# Shaping a nanobody interface on a DUF1825 protein

The target, a DUF1825 domain-containing protein from Caudoviricetes: MSDFFKNEMVRGDIQEMAELQQYCMRAMMTFPALSPEKQYEYFDVLMTLIEKQKIFYTRLTLSDDEEAKEMLKSMRDGALLLGAEPGENLLEMFDDLLTKVEKMRAEAQRRMDA

The starting nanobody: EVQLVESGGGVVQPGGSLRLSCAASGFTLSLYNMYWYRQAAGIERELIATIGFLGNTDYVDSVKGRFTISRDNSENTMYLQMNSLRAEDTGLYYCARGAMALGIPTYWGQGTLVTVSS

Co-folded model of the target and the binder:
């Protein structure tokens, strides 16, 4: 493990993101069966996850570490797969994802009110 | 450049065991959430096991206690130890790597077939 990933704050951030990712993966396995209230909660957690990834991206861009560069590439690849426009500005890509997820959360809220 | 190659599938009797391997290249496996999925005929892929950056694991209820996900960082390889196999475990088994976003897998292997039959 490189010195970048040995940093206690970096490890704490990664642990928080990893826990949120696991929650999201479990919720996705049963998503169609979730109530609108639980779908809303899922999108809320997902938005929190994307916000943390956006902040963590900044730490990655400031590092020359090879493992950090690989992880940065992974974040770009993930954003592209989810529909972000190709580009060098990953912050815009995360903002696009937040907008898409916010719309899904709003739809879940409408189903709660129906 | 990112590649995942599954191996270890085969034909086994009910109650038997198999160990699947997922050899990773082009990235450091231990830095990512990694997944095992399976797909039975006519059914969509099902997430069955996860292993995270810090080694934390999770399983769906149907395999909990029977399957164990693990990794060997020196070999850059993930494993799925499958014990007490049942007929409903038959299917194609895929390893996958999650990108950082949304817990959604972005890279997949080609799959390895597991057949549980008498």
């Amino acid at each position: 493990m490189s010195d970048f990933f040995k940093n206690e704050m970096v490890r704490g951030d990664i642990q928080e993101m990893a826990e949120l990712q696991q929650y999201c993966m479990r919720a996705m396995m049963t998503f169609p069966a979730l109530s609108p209230e639980k779908q809303y909660e899922y999108f809320d957690v997902l938005m929190t996850l994307i916000e943390k990834q956006k902040i963590f991206y900044t730490r990655l861009t400031l590092s020359d570490d090879e493992e950090a560069k690989e992880m940065l590439k992974s974040m770009r690849d993930g954003a592209l797969l989810l529909g972000a426009e190709p580009g060098e500005n990953l912050l815009e890509m995360f903002d696009d994802l937040l907008t898409k997820v916010e719309k899904m959360r709003a739809e879940a809220q409408r189903r709660m009110d129906a | 450049e990112v590649q995942l190659v599954e191996s270890g599938g085969g034909v086994v009797q009910p109650g038997g065991s198999l160990r699947l391997s997922c050899a990773a290249s082009g990235f450091t496996l231990s830095l990512y959430n990694m997944y095992w999925y399976r797909q039975a005929a006519g059914i969509e892929r099902e997430l069955i096991a996860t292993i995270g950056f810090l080694g934390n694991t999770d399983y769906v209820d149907s395999v909990k206690g029977r399957f164990t996900i693990s990794r060997d960082n020196s070999e850059n390889t993930m494993y799925l130890q499958m014990n007490s196999l049942r007929a409903e475990d038959t299917g194609l088994y895929y390893c996958a790597r999650g990108a950082m976003a949304l817990g959604i897998p972005t890279y997949w292997g080609q799959g390895t077939l597991v057949t549980v039959s008498s």

The site was largely helical and mixed hydrophobic patches with polar and charged side chains. The nanobody's CDR1 loop reached target Phe5, Gln21 and Met71, while CDR2 lay along the target from Ile14 to Arg26. CDR3 met a hydrophobic region that included target Met17, Leu46, Met75 and Leu82. Numbering is sequential along each chain and follows no antibody scheme.

All structures and changes in binding described here were computed, and none was measured. Each round made one substitution in the incumbent, the best design up to that point.

## Aromatic residues of CDR1 and CDR2

Round 1 introduced Phe27Trp in CDR1, and the predicted effect was neutral. The phenylalanine had only grazed target Glu70, and the tryptophan made similarly faint contact with target Glu67. A larger ring apparently found little to pack against at this acidic edge, and the starting design remained the incumbent.

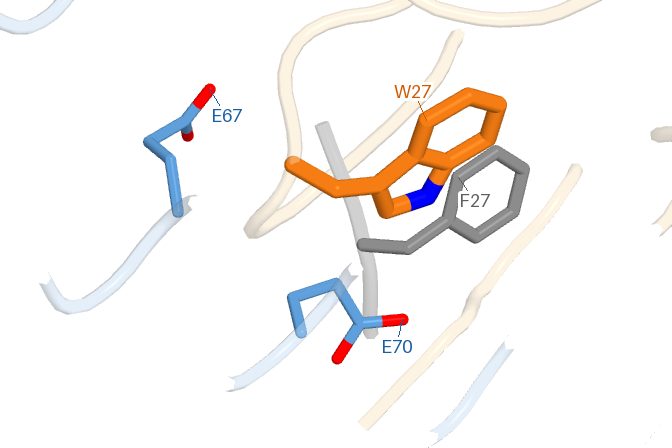
Phe27Trp is shown beside target Glu67 and Glu70, with the old side chain in gray, the new one in orange and target residues in blue. Here and below, any dashes link polar atoms that lie close in one sampled model; the text counts only contacts that most of the models share.

In round 2, Phe53Leu in CDR2 left predicted binding about the same. Leucine kept the packing against target Ile14 and added both packing and a backbone hydrogen bond with target Gln15. However, binder Leu31 lost its contact with target Glu67, so gains and losses may have balanced. Phe53 was retained.

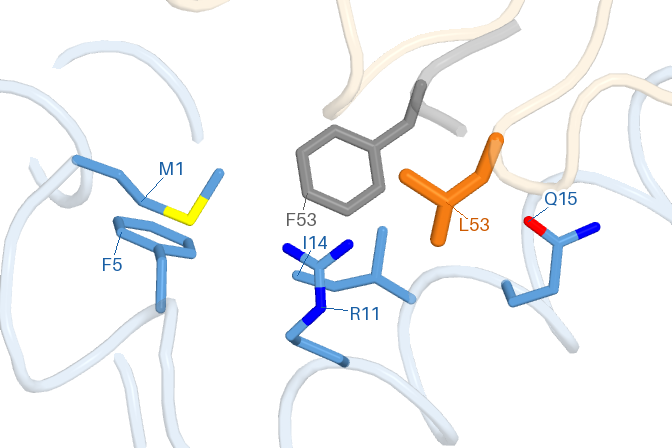
Phe53Leu is shown with target Met1, Phe5, Arg11, Ile14 and Gln15.

## The middle of CDR3

With Ala101Ile in round 3, the nanobody was predicted to bind far more tightly. Alanine had scarcely reached target Gln53 and Leu82, whereas isoleucine nestled among target Met75, Gly78, Ala79, Leu82, Met93 and Phe94. Its branched hydrocarbon side chain probably filled a hydrophobic pocket that a methyl group had left mostly empty.

Nearby hydrogen bonds rearranged as well. The backbones of binder Leu102 and Gly103 bonded to target Gln53 and Gln21, respectively, while binder Asn33 and Met100 lost their bonds to Gln21. This variant became the incumbent.

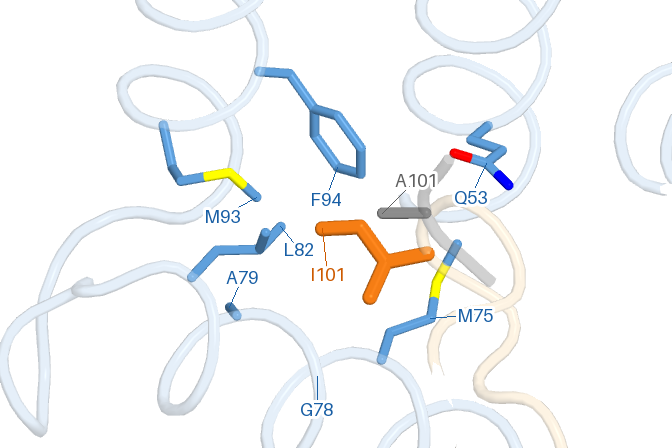
Ala101Ile is shown among target Gln53, Met75, Gly78, Ala79, Leu82, Met93 and Phe94.

Round 4 tried Ile101Trp, whose predicted effect was strongly negative. The nanobody could no longer be placed reliably on the target, so there were no trustworthy new contacts to compare. The likely reason was that a rigid indole exceeded the space that isoleucine had filled. Ile101 stayed.

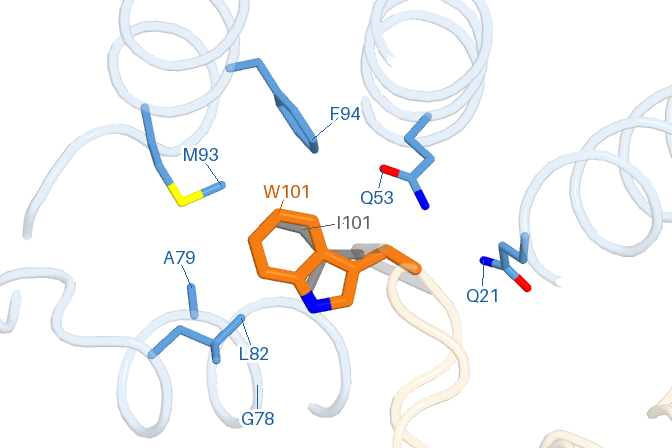
Ile101Trp appears with target Gln21, Gln53, Gly78, Ala79, Leu82, Met93 and Phe94.

## The end of CDR2

The modelled interface deteriorated with Asp58Gly in round 5. Aspartate had rested against target Arg26 and formed a salt bridge with it, while glycine hardly made contact. Binder Asn33 and Met100 regained hydrogen bonds to target Gln21 as binder Gly103 lost its own, but this exchange apparently could not make up for the missing charge pair. Asp58 was kept.

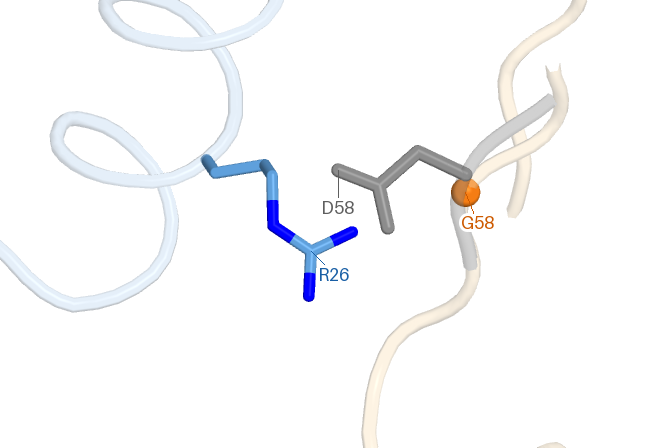
Asp58Gly is shown next to target Arg26.

## Along the CDR3 loop

Leu102Ala, in round 6, was expected to hurt binding. Leucine had packed against target Leu49 and Ile50 while its backbone bonded to target Gln53, and alanine kept only glancing contacts. The neighbouring binder Ile101 also lost its packing with target Gly78 and Met93, suggesting that leucine helped seat this stretch of the loop. The incumbent stood.

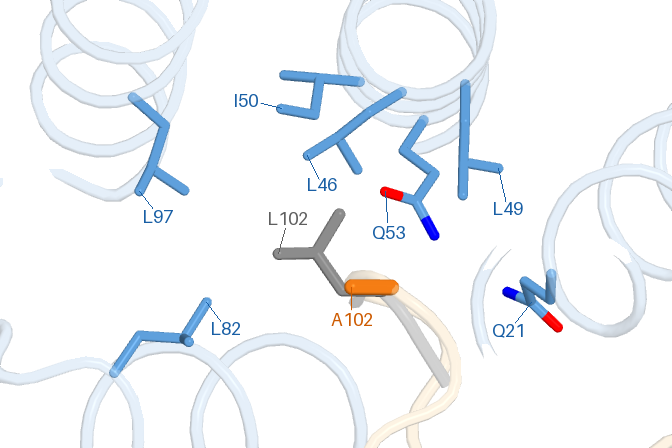
Leu102Ala is shown with target Gln21, Leu46, Leu49, Ile50, Gln53, Leu82 and Leu97.

Round 7 made Gly98Leu, and this variant was predicted to bind far more weakly. Glycine had merely brushed target Ser74, yet with leucine no dependable arrangement of the complex emerged. Glycine takes little room and permits backbone angles that other residues resist, and either property may have mattered to the shape of CDR3. The substitution was discarded.

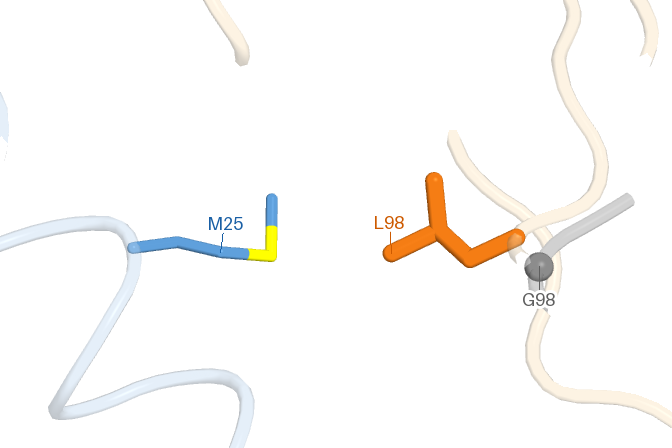
Gly98Leu appears with target Met25.

For Arg97Leu in round 8, the predicted effect was negative. Arginine's salt bridge to target Glu70 disappeared, leucine found no consistent partner, and the nanobody shifted on the target. Binder Thr28 and Tyr32 picked up hydrogen bonds to Glu70, but binder Thr50 lost its bond to target Gln22 and binder Phe53 its packing with target Arg11. The cost may therefore have been spread across the interface. Arg97 remained.

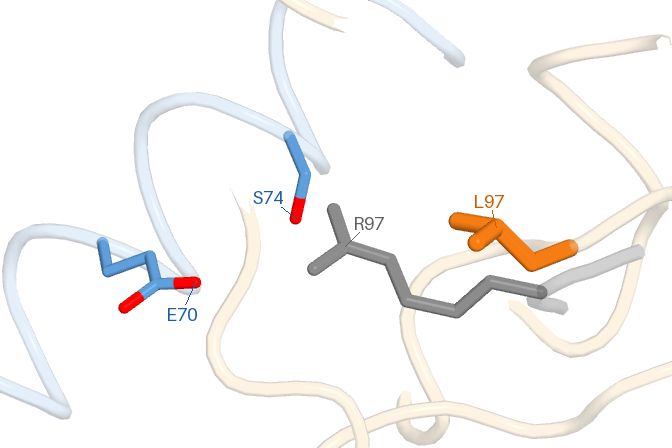
Arg97Leu is shown beside target Glu70 and Ser74.

Round 9 brought Met100Asn, and the modelled interface deteriorated. Methionine had lain against target Met17, Met71 and Met75, with backbone hydrogen bonds to target Gln53 and Ser74. Asparagine preserved only the Met71 packing and the Gln53 bond. A short polar amide was presumably a poor match for this cluster of flexible, nonpolar side chains, and Met100 was retained.

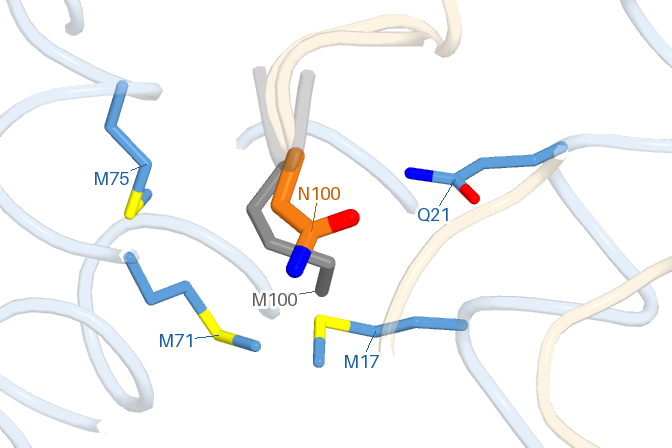
Met100Asn is shown among target Met17, Gln21, Met71 and Met75.

## CDR1 and the base of CDR3

Round 10 made Asn33Leu in CDR1, and the modelled interface improved. In the incumbent, asparagine touched target Ala18 but no longer had its original hydrogen bond to target Gln21. Leucine instead packed against target Gln21 and Gln22, and binder Leu102 gained contact with target Leu82. Glutamine has methylene groups beneath its polar tip, which may explain why a nonpolar partner suited this spot. The new incumbent carried both Leu33 and Ile101.

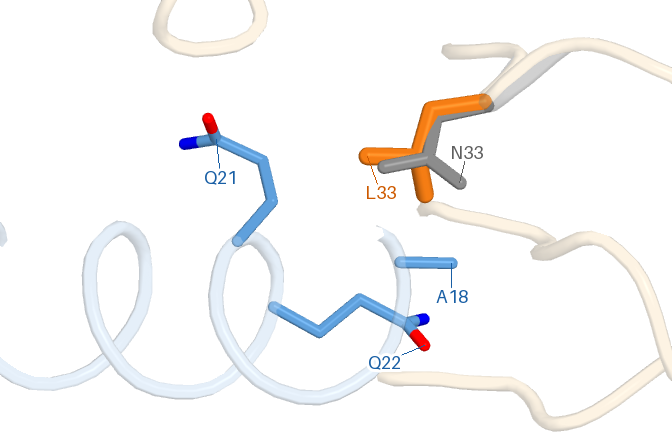
Asn33Leu appears with target Ala18, Gln21 and Gln22.

The Arg97Asn variant of round 11 was predicted to bind more weakly. The salt bridge to target Glu70 gave way to a faint contact with target Ser74. New packing of binder Ile104 with target Gly78, and of binder Tyr107 with target Asp77, apparently did not compensate. Polarity alone seemed insufficient at this position, and the incumbent was unchanged.

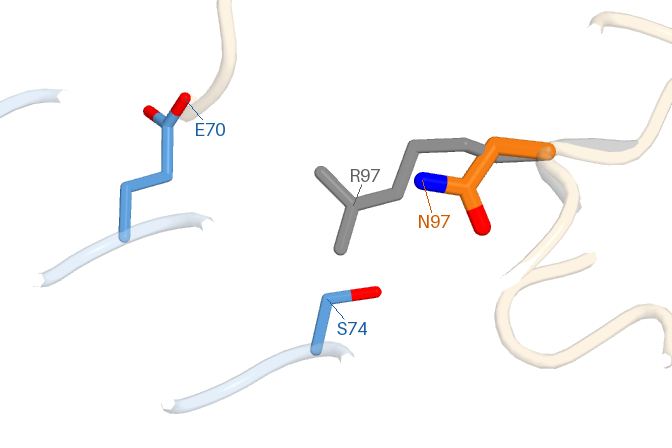
Arg97Asn is shown with target Glu70 and Ser74.

## The CDR2 turn

In round 12, Leu54Phe was expected to hurt binding. Both side chains packed against target Gln15, and nothing changed elsewhere, so the contacts did not explain the result. The substitution was not carried forward.

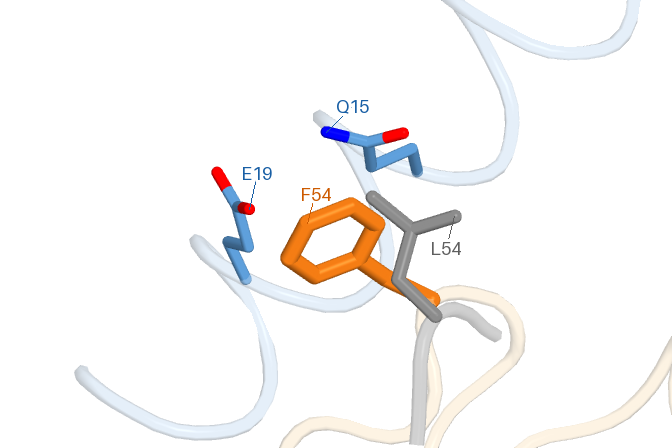
Leu54Phe is shown near target Gln15 and Glu19.

In round 13, Leu54Gly was expected to help binding. Side-chain packing against target Gln15 was replaced by a backbone hydrogen bond to the same residue. Glycine may have let the turn bend or approach in a way that bulkier residues hindered, which would also fit the phenylalanine result. Gly54 joined Leu33 and Ile101 in the incumbent.

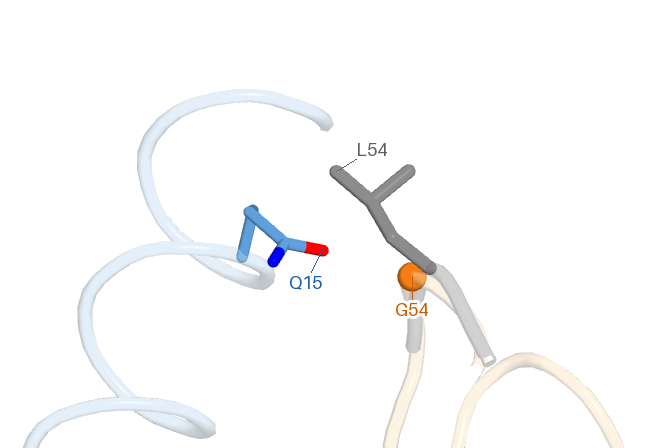
Leu54Gly is shown near target Gln15.

## CDR3 from tip to base

Gly103Asn, in round 14, made little difference to predicted binding. Glycine had bonded to target Gln21 through its own backbone, whereas asparagine bonded to the backbone of Gln21 and packed against that residue and target Met25. These and other gains may have been offset as binder Met100 lost contact with target Met17, and binder Ile101 with target Ala79. Gly103 stayed.

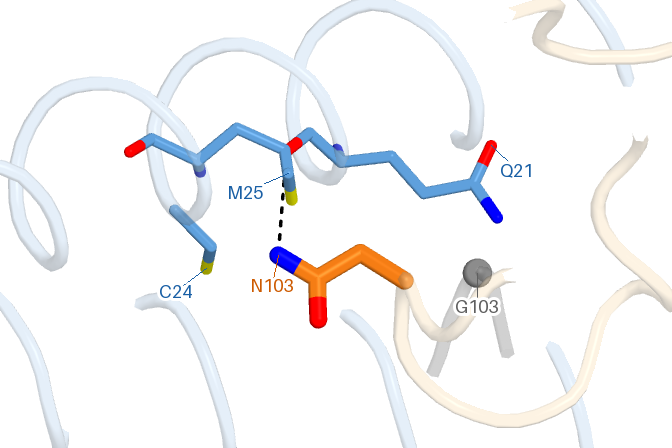
Gly103Asn appears with target Gln21, Cys24 and Met25.

Round 15 tested Leu102Tyr, and the predicted effect was negative. In this incumbent, leucine sat against target Ile50, Leu82 and Leu97. Tyrosine packed against target Leu46 instead, kept the backbone bond to target Gln53, and added hydrogen bonds to target Gln21 and Tyr42, while binder Gly103 lost its bond to Gln21. Polar groups must shed water to pair at an interface, so the new bonds may have been worth less than leucine's hydrophobic fit. Leu102 was kept.

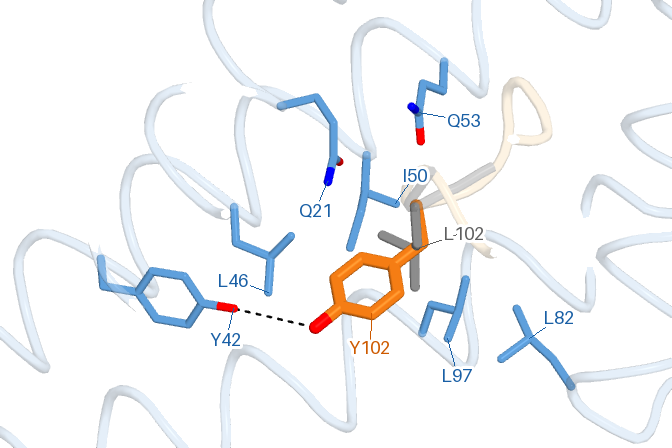
Leu102Tyr is shown among target Gln21, Tyr42, Leu46, Ile50, Gln53, Leu82 and Leu97.

With Arg97His in round 16, the nanobody was predicted to bind about as tightly as the incumbent. Histidine lost the salt bridge to target Glu70 and only skimmed target Ser74. Elsewhere, binder Thr50, Met100 and Ile104 gained packing with target Met25, Ile14 and Gly78, respectively, while binder Tyr107 lost a hydrogen bond to target Lys73.

The salt bridge thus seemed dispensable in this background, and its loss may not fully explain the leucine and asparagine results. Histidine perhaps supported the base of the loop better than they did. The incumbent kept Arg97.

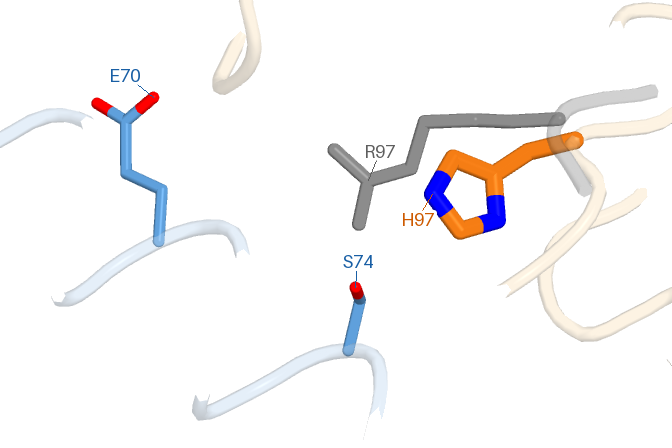
Arg97His is shown beside target Glu70 and Ser74.

## The whole interface

The best design overall carried Asn33Leu, Leu54Gly and Ala101Ile. Its interface was modelled with confidence, and it was predicted to bind far more tightly than the starting nanobody.

Its sequence: EVQLVESGGGVVQPGGSLRLSCAASGFTLSLYLMYWYRQAAGIERELIATIGFGGNTDYVDSVKGRFTISRDNSENTMYLQMNSLRAEDTGLYYCARGAMILGIPTYWGQGTLVTVSS

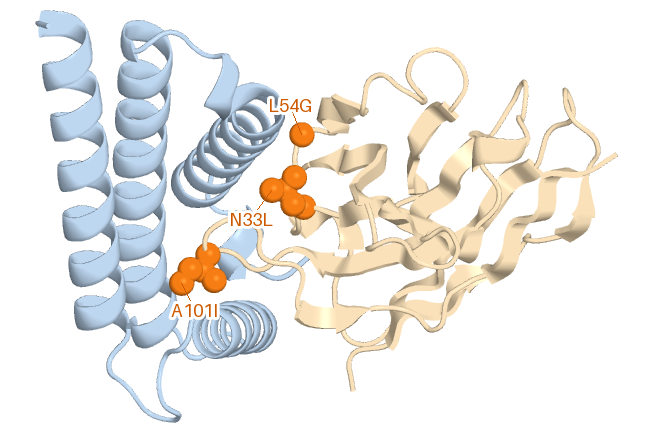
The final complex is shown with the target in pale blue, the binder in pale orange and the side chains that differ from the start as orange spheres.

The predictions favored, above all, a hydrophobic CDR3 with side chains sized to the target. Binder Met100 lay against the target's methionine cluster, Ile101 occupied the pocket around target Met75, Leu82 and Phe94, and Leu102 met target Ile50 and Leu97. At binder positions 101 and 102, medium aliphatic residues did better than either alanine or the large aromatic tried.

Around this core, they favored binder Leu33 against target Gln21 and Gln22, an acidic Asp58 opposite target Arg26, and glycine at binder positions 54 and 98. Binder position 97 accepted arginine or histidine, while positions 27, 53 and 103 each tolerated the one alternative tested.

The choices to avoid in the binder, on these predictions, were bulk at 54 or 98, a short polar residue at 100, too little or too much volume at 101 and 102, leucine or asparagine at 97, and removal of the acidic side chain at 58.